Designing a minibinder against an acyl carrier protein

A proline sits on a loop-to-helix turn of our target, with a methionine on one side and a glutamate on the other. The protein is an acyl carrier protein from an unclassified Roseateles, and we approach it with an 89-residue minibinder. Every structure and binding verdict here is computed, and none comes from an experiment.

The target sequence: MSTTTTEISQTLKTCLSGLAQGGAEVDLVNEDTNLFDVGIDSMNMTELVLRIEERFGLMLMPEELSADLFTRYGRLVDFVQRKLTHE

The starting binder: SLLHSAFAIELLVGKFSKMLVKAGGKVVFKSPRIAKATDEFIDFAKKNGIDLDNYSKKDMNKLVKFLQENPKVMQGLLDGQKEYRAANQ

The two are predicted to dock like this:
Amino acid sequence: MSTTTTEISQTLKTCLSGLAQGGAEVDLVNEDTNLFDVGIDSMNMTELVLRIEERFGLMLMPEELSADLFTRYGRLVDFVQRKLTHE
Amino acid sequence: SLLHSAFAIELLVGKFSKMLVKAGGKVVFKSPRIAKATDEFIDFAKKNGIDLDNYSKKDMNKLVKFLQENPKVMQGLLDGQKEYRAANQ
């Protein structure tokens, strides 16, 4: 199972696909992107989290998550990497 | 400790609702306190016509407010998520 930062980011972009309000903006997401600026909100945030859990095989508790994880995409990538390496 | 941000409470609502829907509305908790909190959450949703499988932003806001106003219920749902996670590892 690959866990490189590049592979994590690719999988996260798959999770984001179809949730962003603007449609095709996933291709423009980079490490500095604030996901709340590209159409993520409270309703689709839950779906995003559930997709992340399914795709990465994780169970994420609400107390582990804060809005600041989604204000910078690179932070979200780093968070997922830490979860995958912490057993 | 109780969740203090609307963001975290929204995630709790979403995850707990999905868990309930996936289990057909019947999740068995060993703790009576957790079971009671779960029943209160479900009863609030029913009273307000909220479909936990398909709810609007307005419904989410009502559910969040309910948990903010009922901290024992919120704590019960948090503990229920932990119990569910432990049982499904």
């Amino acid at each position: 199972m690959s866990t490189t930062t590049t592979e994590i980011s690719q999988t996260l972009k798959t999770c984001l696909s179809g949730l962003a309000q603007g449609g095709a903006e996933v291709d423009l997401v980079n490490e500095d992107t604030n996901l709340f600026d590209v159409g993520i909100d409270s309703m689709n945030m839950t779906e995003l989290v559930l997709r992340i859990e399914e795709r990465f095989g994780l169970m994420l508790m609400p107390e582990e998550l804060s809005a600041d994880l989604f204000t910078r995409y690179g932070r979200l990538v780093d968070f997922v990497q830490r979860k995958l390496t912490h057993e | 400790s109780l969740l203090h941000s609307a963001f975290a409470i929204e995630l709790l609502v979403g995850k707990f609702s999905k868990m309930l829907v996936k289990a057909g509305g019947k999740v068995v908790f060993k703790s009576p306190r957790i079971a009671k909190a779960t029943d209160e959450f479900i009863d609030f949703a029913k009273k307000n016509g909220i479909d936990l499988d398909n709810y609007s932003k307005k419904d989410m806001n009502k559910l969040v407010k309910f948990l903010q106003e009922n901290p024992k219920v919120m704590q019960g749902l948090l503990d229920g998520q932990k119990e569910y996670r432990a049982a499904n590892q």

That proline is the target's P62. At the outset, the binder's helix 1 lays L11, L12 and K15 against it, while F7 settles among target M45, L65, S66, A67 and F70. The binder's K57, on helix 3, meets target S42 and M43, and helix 4 runs past target M59, M61 and E63. Mutations are always in the binder, and each candidate is compared with the baseline, the best design up to that point.

1. L11T+L12E brings a large predicted loss, with no reliable placement of the binder. Both helix 1 leucines touch target P62 in the baseline, and L11 also reaches target V49 and L65. A small polar residue and an acid probably cover this greasy surface poorly. We keep the starting design.

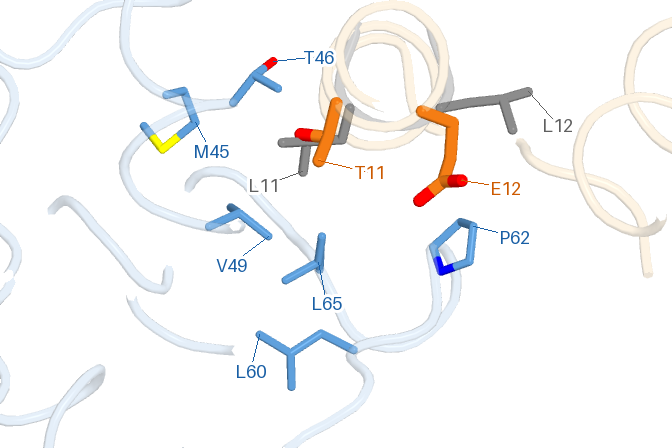
L11T+L12E near target V49, P62 and L65, with old side chains in gray, new ones in orange and target residues in blue. Here and below, any dashes link polar atoms that lie close in one sampled model; the discussion ignores those that don't recur across predictions.

2. K18H+Q81L gives a predicted gain. Histidine keeps the lysine's contact with target L50. On helix 4, glutamine rests against target M61, whereas leucine spans M61 and P62, and binder L78 joins in at the proline. Better nonpolar coverage is a plausible reason, though neither mutation is tested alone. Both enter the baseline.

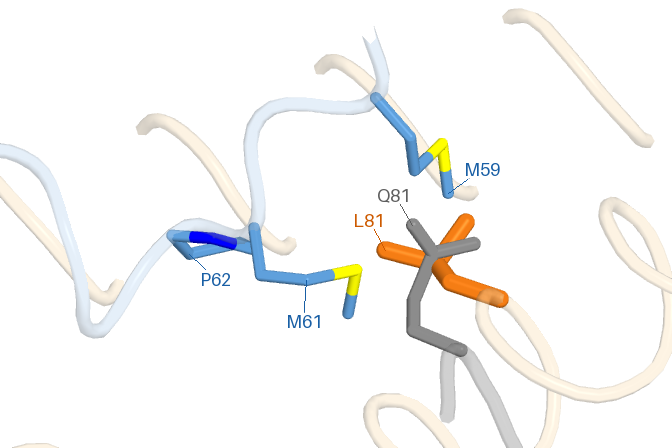
Q81L beside target M59, M61 and P62.

3. With S56K+L81R+K82M, the predicted loss is large, and no trustworthy complex emerges. Binder S56 only grazes target M43, but L81 covers target M61 and P62, and K82 pairs with target E63. Putting a charge on the nonpolar patch and removing the neighbouring salt bridge could each do harm.

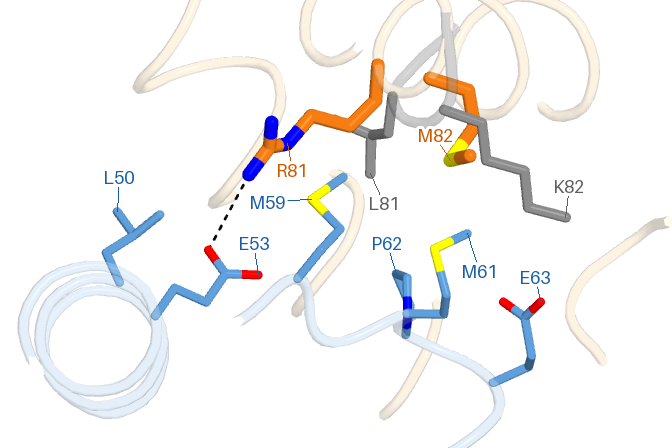
L81R and K82M around target M61, P62 and E63.

4. K15L+A23S+N54K produces a large predicted gain. Binder positions 23 and 54 make no lasting target contact before or after, which points toward position 15 on helix 1. Leucine gives up the lysine's salt bridge to target E53, keeps P62 and adds L50. Meanwhile, binder R85 takes over E53 and hydrogen-bonds to the target's L60 backbone. The design seems to acquire nonpolar contact while still satisfying the acid. We carry all three mutations forward.

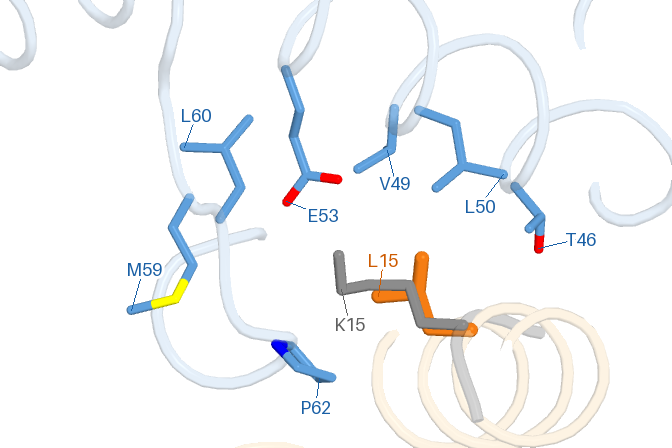
K15L among target L50, E53, L60 and P62.

5. L12V+L81M is a predicted loss. Valine still touches target P62, and methionine still spans M61 and P62. Elsewhere, binder L11 trades target V49 for M45, L15 adds T46, and L3 leaves the proline. Helix 1 may sit a little differently, but the contacts offer no clear cause.

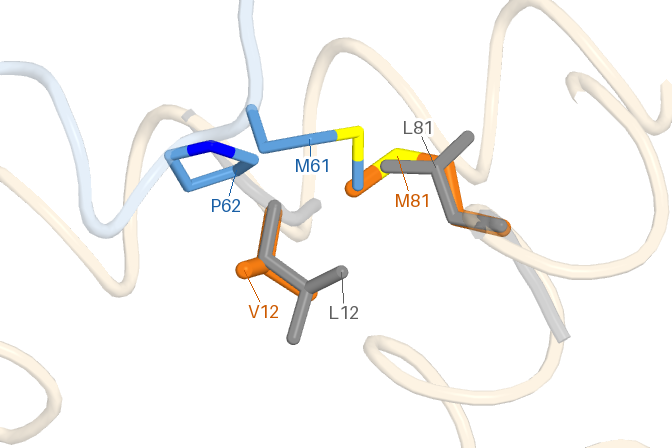
L81M and L12V next to target M61 and P62.

6. For F7Y+G14V+L81F we see a large predicted loss, and the binding arrangement becomes uncertain. Tyrosine adds a hydroxyl to the ring lying against target M45, L65 and F70. Valine adds bulk where glycine skims target T46, and phenylalanine enlarges the side chain over M61 and P62. Any of these might crowd the interface.

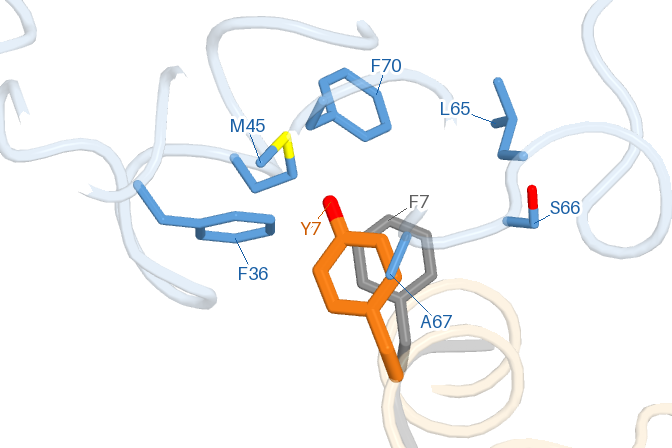
F7Y with target M45, L65, A67 and F70.

7. F7I+A8L also comes out as a large predicted loss. Isoleucine keeps target M45 and A67 and finds F36, but surrenders L65, S66 and F70. The new L8 picks up target L65 and S66, while binder L3 loses its contacts and L81 slips off target M61. Two aliphatic side chains apparently fail to replace one well-seated ring.

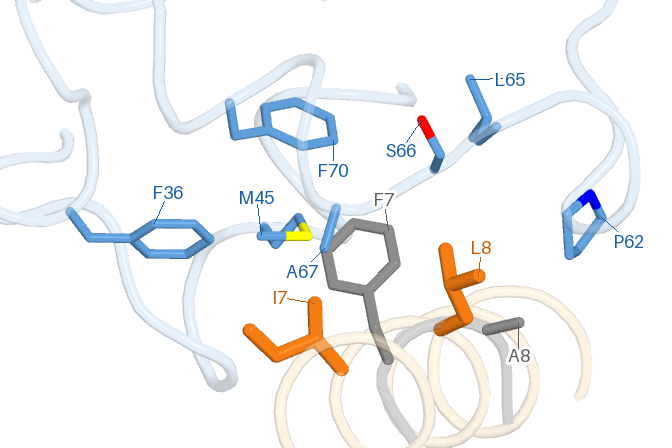
F7I+A8L facing target F36, M45, L65, S66 and F70.

8. A predicted loss follows from A8E+E10D+L15I. The glutamate only brushes the target around P62 and E63, and the aspartate comes closer to target S42. Isoleucine exchanges leucine's firm contact with target L50 and P62 for glancing touches. Branching near the backbone may suit this spot less well, although an extra acid near E63 could also contribute.

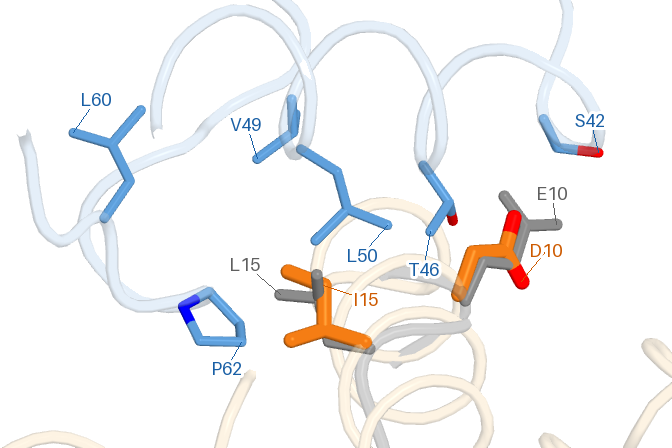
L15I and E10D near target S42, L50 and P62.

9. L15H+S56L+K82M leads to a large predicted loss. Histidine lies against target V49 instead of L50 and P62. Methionine retains target M61 but cannot form the lysine's salt bridge to E63, and position 56 remains marginal. Binder L78 also leaves the proline. Thinner nonpolar contact and the missing charge pair are both suspects.

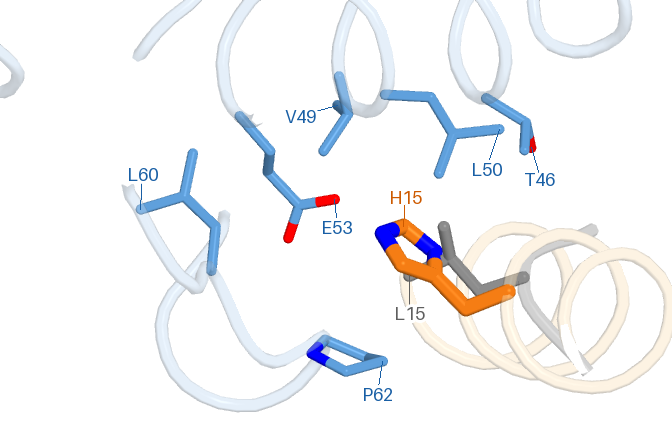
L15H beside target V49, L50 and P62.

10. E10R+L12D+K82G registers a large predicted loss, leaving no dependable model of the complex. Position 10 reverses charge near target S42, an acid replaces the leucine on target P62, and glycine removes the side chain serving M61 and E63. Aspartate and glycine are also poor helix formers, so the binder's own fold may suffer.

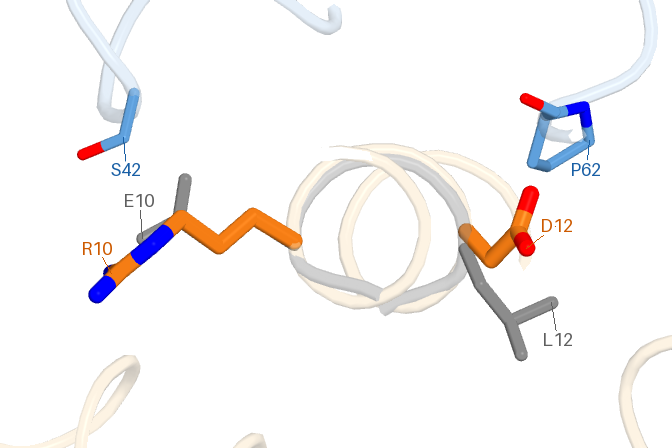
E10R and L12D near target S42 and P62, with the candidate overlaid on the baseline's pose.

11. L15T+K82W+Q89I incurs a large predicted loss. Threonine only skims target T46 and P62, abandoning L50. Tryptophan lies across target M59 and M61 without the salt bridge to E63, and isoleucine at the binder's tip settles on M59. Extra contact with these methionines does not seem to repay what is removed.

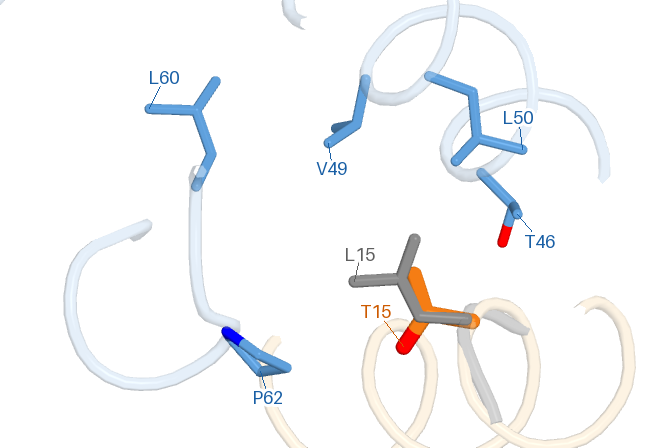
L15T with target T46, L50 and P62.

12. The result for M60Y+L81F+R85L is a large predicted loss. Tyrosine on helix 3 contacts target S42 and M43 more fully and hydrogen-bonds to the S42 backbone. But F81 holds no stable contact, and L85, though touching target M59 and M61, cannot reproduce arginine's bonds to E53 and the L60 backbone. The damage probably lies on helix 4.

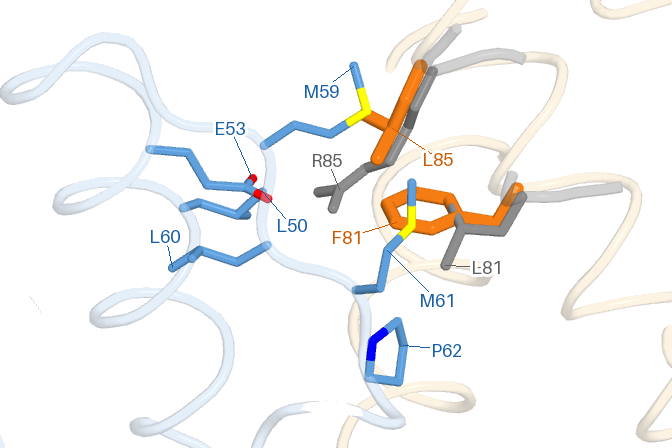
R85L and L81F around target E53, M59, L60, M61 and P62.

13. L11F+L15W+K57D amounts to a predicted loss. Both aromatics reach widely, F11 as far as target F70 and W15 across target V49, L50 and the stretch around P62. Yet binder F7 loses target M45, and L81 loses M61. Aspartate still hydrogen-bonds to target S42, but sits near the like-charged D41. Crowding or repulsion may outweigh the added contact.

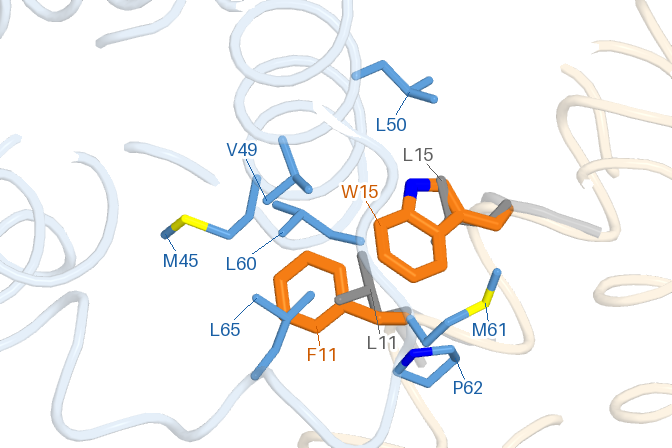
L15W and L11F against target M45, V49, L50, P62 and L65.

14. From L12P+L81F comes a large predicted loss. Position 12 no longer holds target P62, and F81 keeps that residue but drops M61. Binder L3 disengages, and L15 leaves target L50. Proline lacks the backbone hydrogen a helix needs, so a distorted helix 1 is one reasonable explanation.

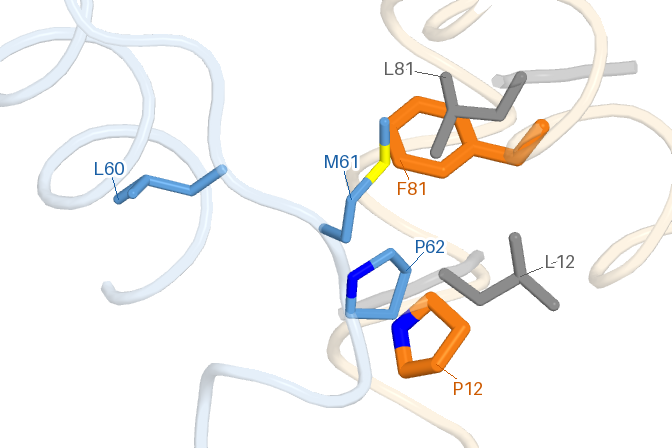
L81F and L12P near target L60, M61 and P62.

15. E10Y+L81F+A86R shows a large predicted loss. Tyrosine leans on target S42, while binder K57 loses its hydrogen bond there. Arginine gives up alanine's faint touch on target M59, and F81 again reaches P62 without M61. The ring seems a poorer fit than leucine, though it is never tested alone.

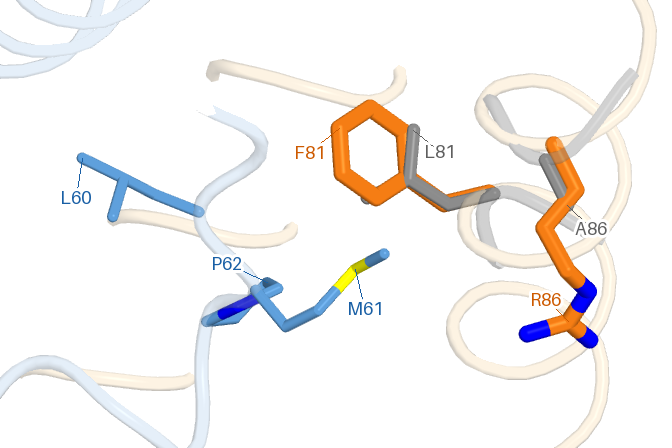
L81F and A86R with target L60, M61 and P62.

16. L3V+L11N+L12R yields a large predicted loss. Valine falls away from target P62 and E63, asparagine keeps L65 but loses V49 and P62, and arginine only grazes the proline. As in the first candidate, polar replacements at binder positions 11 and 12 appear to strip away useful nonpolar cover.

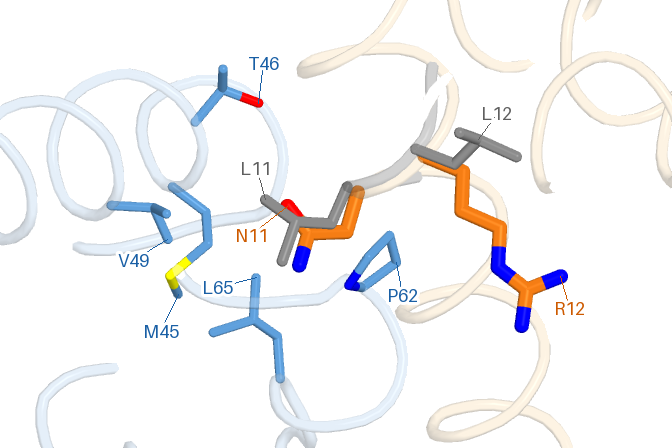
L11N and L12R beside target V49, P62 and L65.

17. K22S+K57E+L78N leaves predicted binding essentially unchanged. Binder position 22 stays clear of the target. Glutamate keeps target M43 but loses the hydrogen bond to S42, and asparagine trades contact with target P62 for a hydrogen bond to E63. These positions look tolerant, unless the effects cancel. The baseline stands.

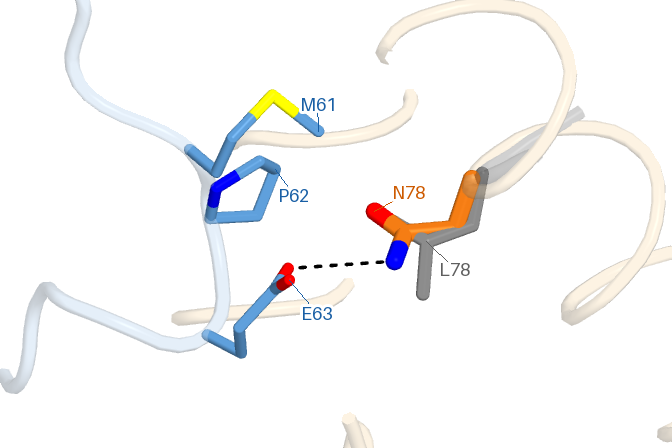
L78N near target M61, P62 and E63.

18. With L15Q+K57A we get a large predicted loss. Glutamine keeps target P62 and hydrogen-bonds to E53 and the L60 backbone, but loses L50. Alanine keeps target M43 and loses the S42 bond. Since the previous candidate sheds that bond without evident cost, position 15 is the likelier cause, and polar bonds there seem a poor substitute for leucine.

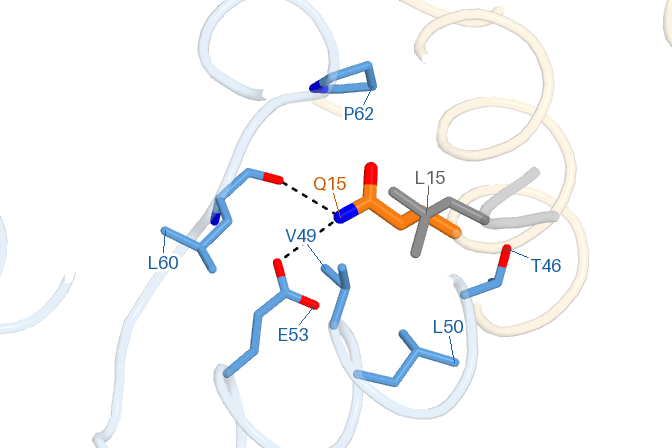
L15Q among target L50, E53, L60 and P62.

19. A8Q+M60H+K82R delivers a predicted gain. Where alanine hardly reaches the target, glutamine hydrogen-bonds to its backbone at P62, E63 and L65. Histidine sits more closely against target S42 and M43, and arginine preserves both the M61 contact and the E63 salt bridge. The backbone bonds are an appealing explanation, but the credit cannot be divided. All three mutations join the baseline.

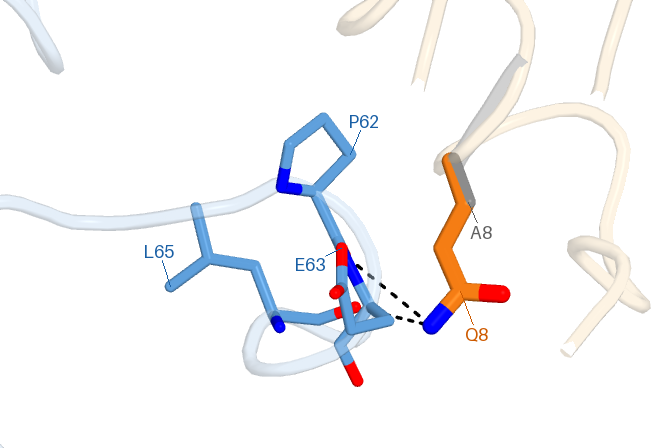
A8Q beside target P62, E63 and L65.

That last candidate is the best overall, a large predicted gain over the start, with a confidently modelled interface. It carries A8Q+K15L+K18H+A23S+N54K+M60H+Q81L+K82R.

The final binder: SLLHSAFQIELLVGLFSHMLVKSGGKVVFKSPRIAKATDEFIDFAKKNGIDLDKYSKKDHNKLVKFLQENPKVMQGLLDGLREYRAANQ

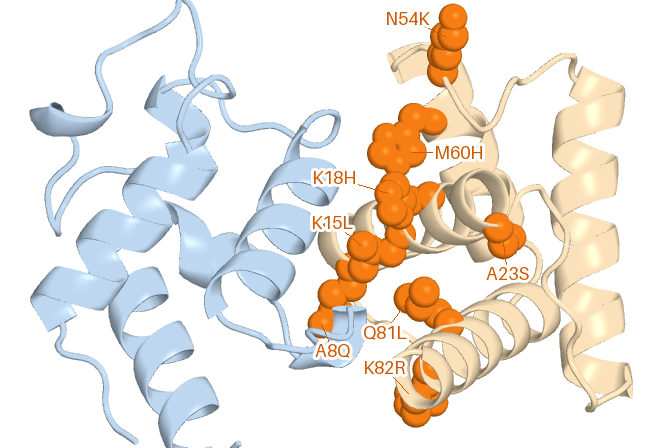
The whole final complex, with the target in pale blue, the binder in pale orange and side chains that differ from the start as orange spheres.

So what does this target want? Because the mutations come in groups, our preferences for single positions are inferences. The predictions favor a nonpolar core around target P62, extending to M45, V49, L50, M61 and L65. On the binder, that means phenylalanine at 7, reaching target F70, and leucines at 11, 12, 15 and 81.

Around that core, the predictions favor well-placed polar groups: binder Q8 for the target backbone near P62, a positive side chain at 82 for target E63, and R85 for target E53 and the L60 backbone. Binder H60 covers target S42 and M43, while positions 57 and 78 appear more flexible.

The predictions argue against polar or charged replacements for the core leucines, proline in helix 1, and removal of the positive charges at 82 and 85. They also discourage swapping those leucines for bulky aromatics, which can touch more of the target and still give weaker predicted binding.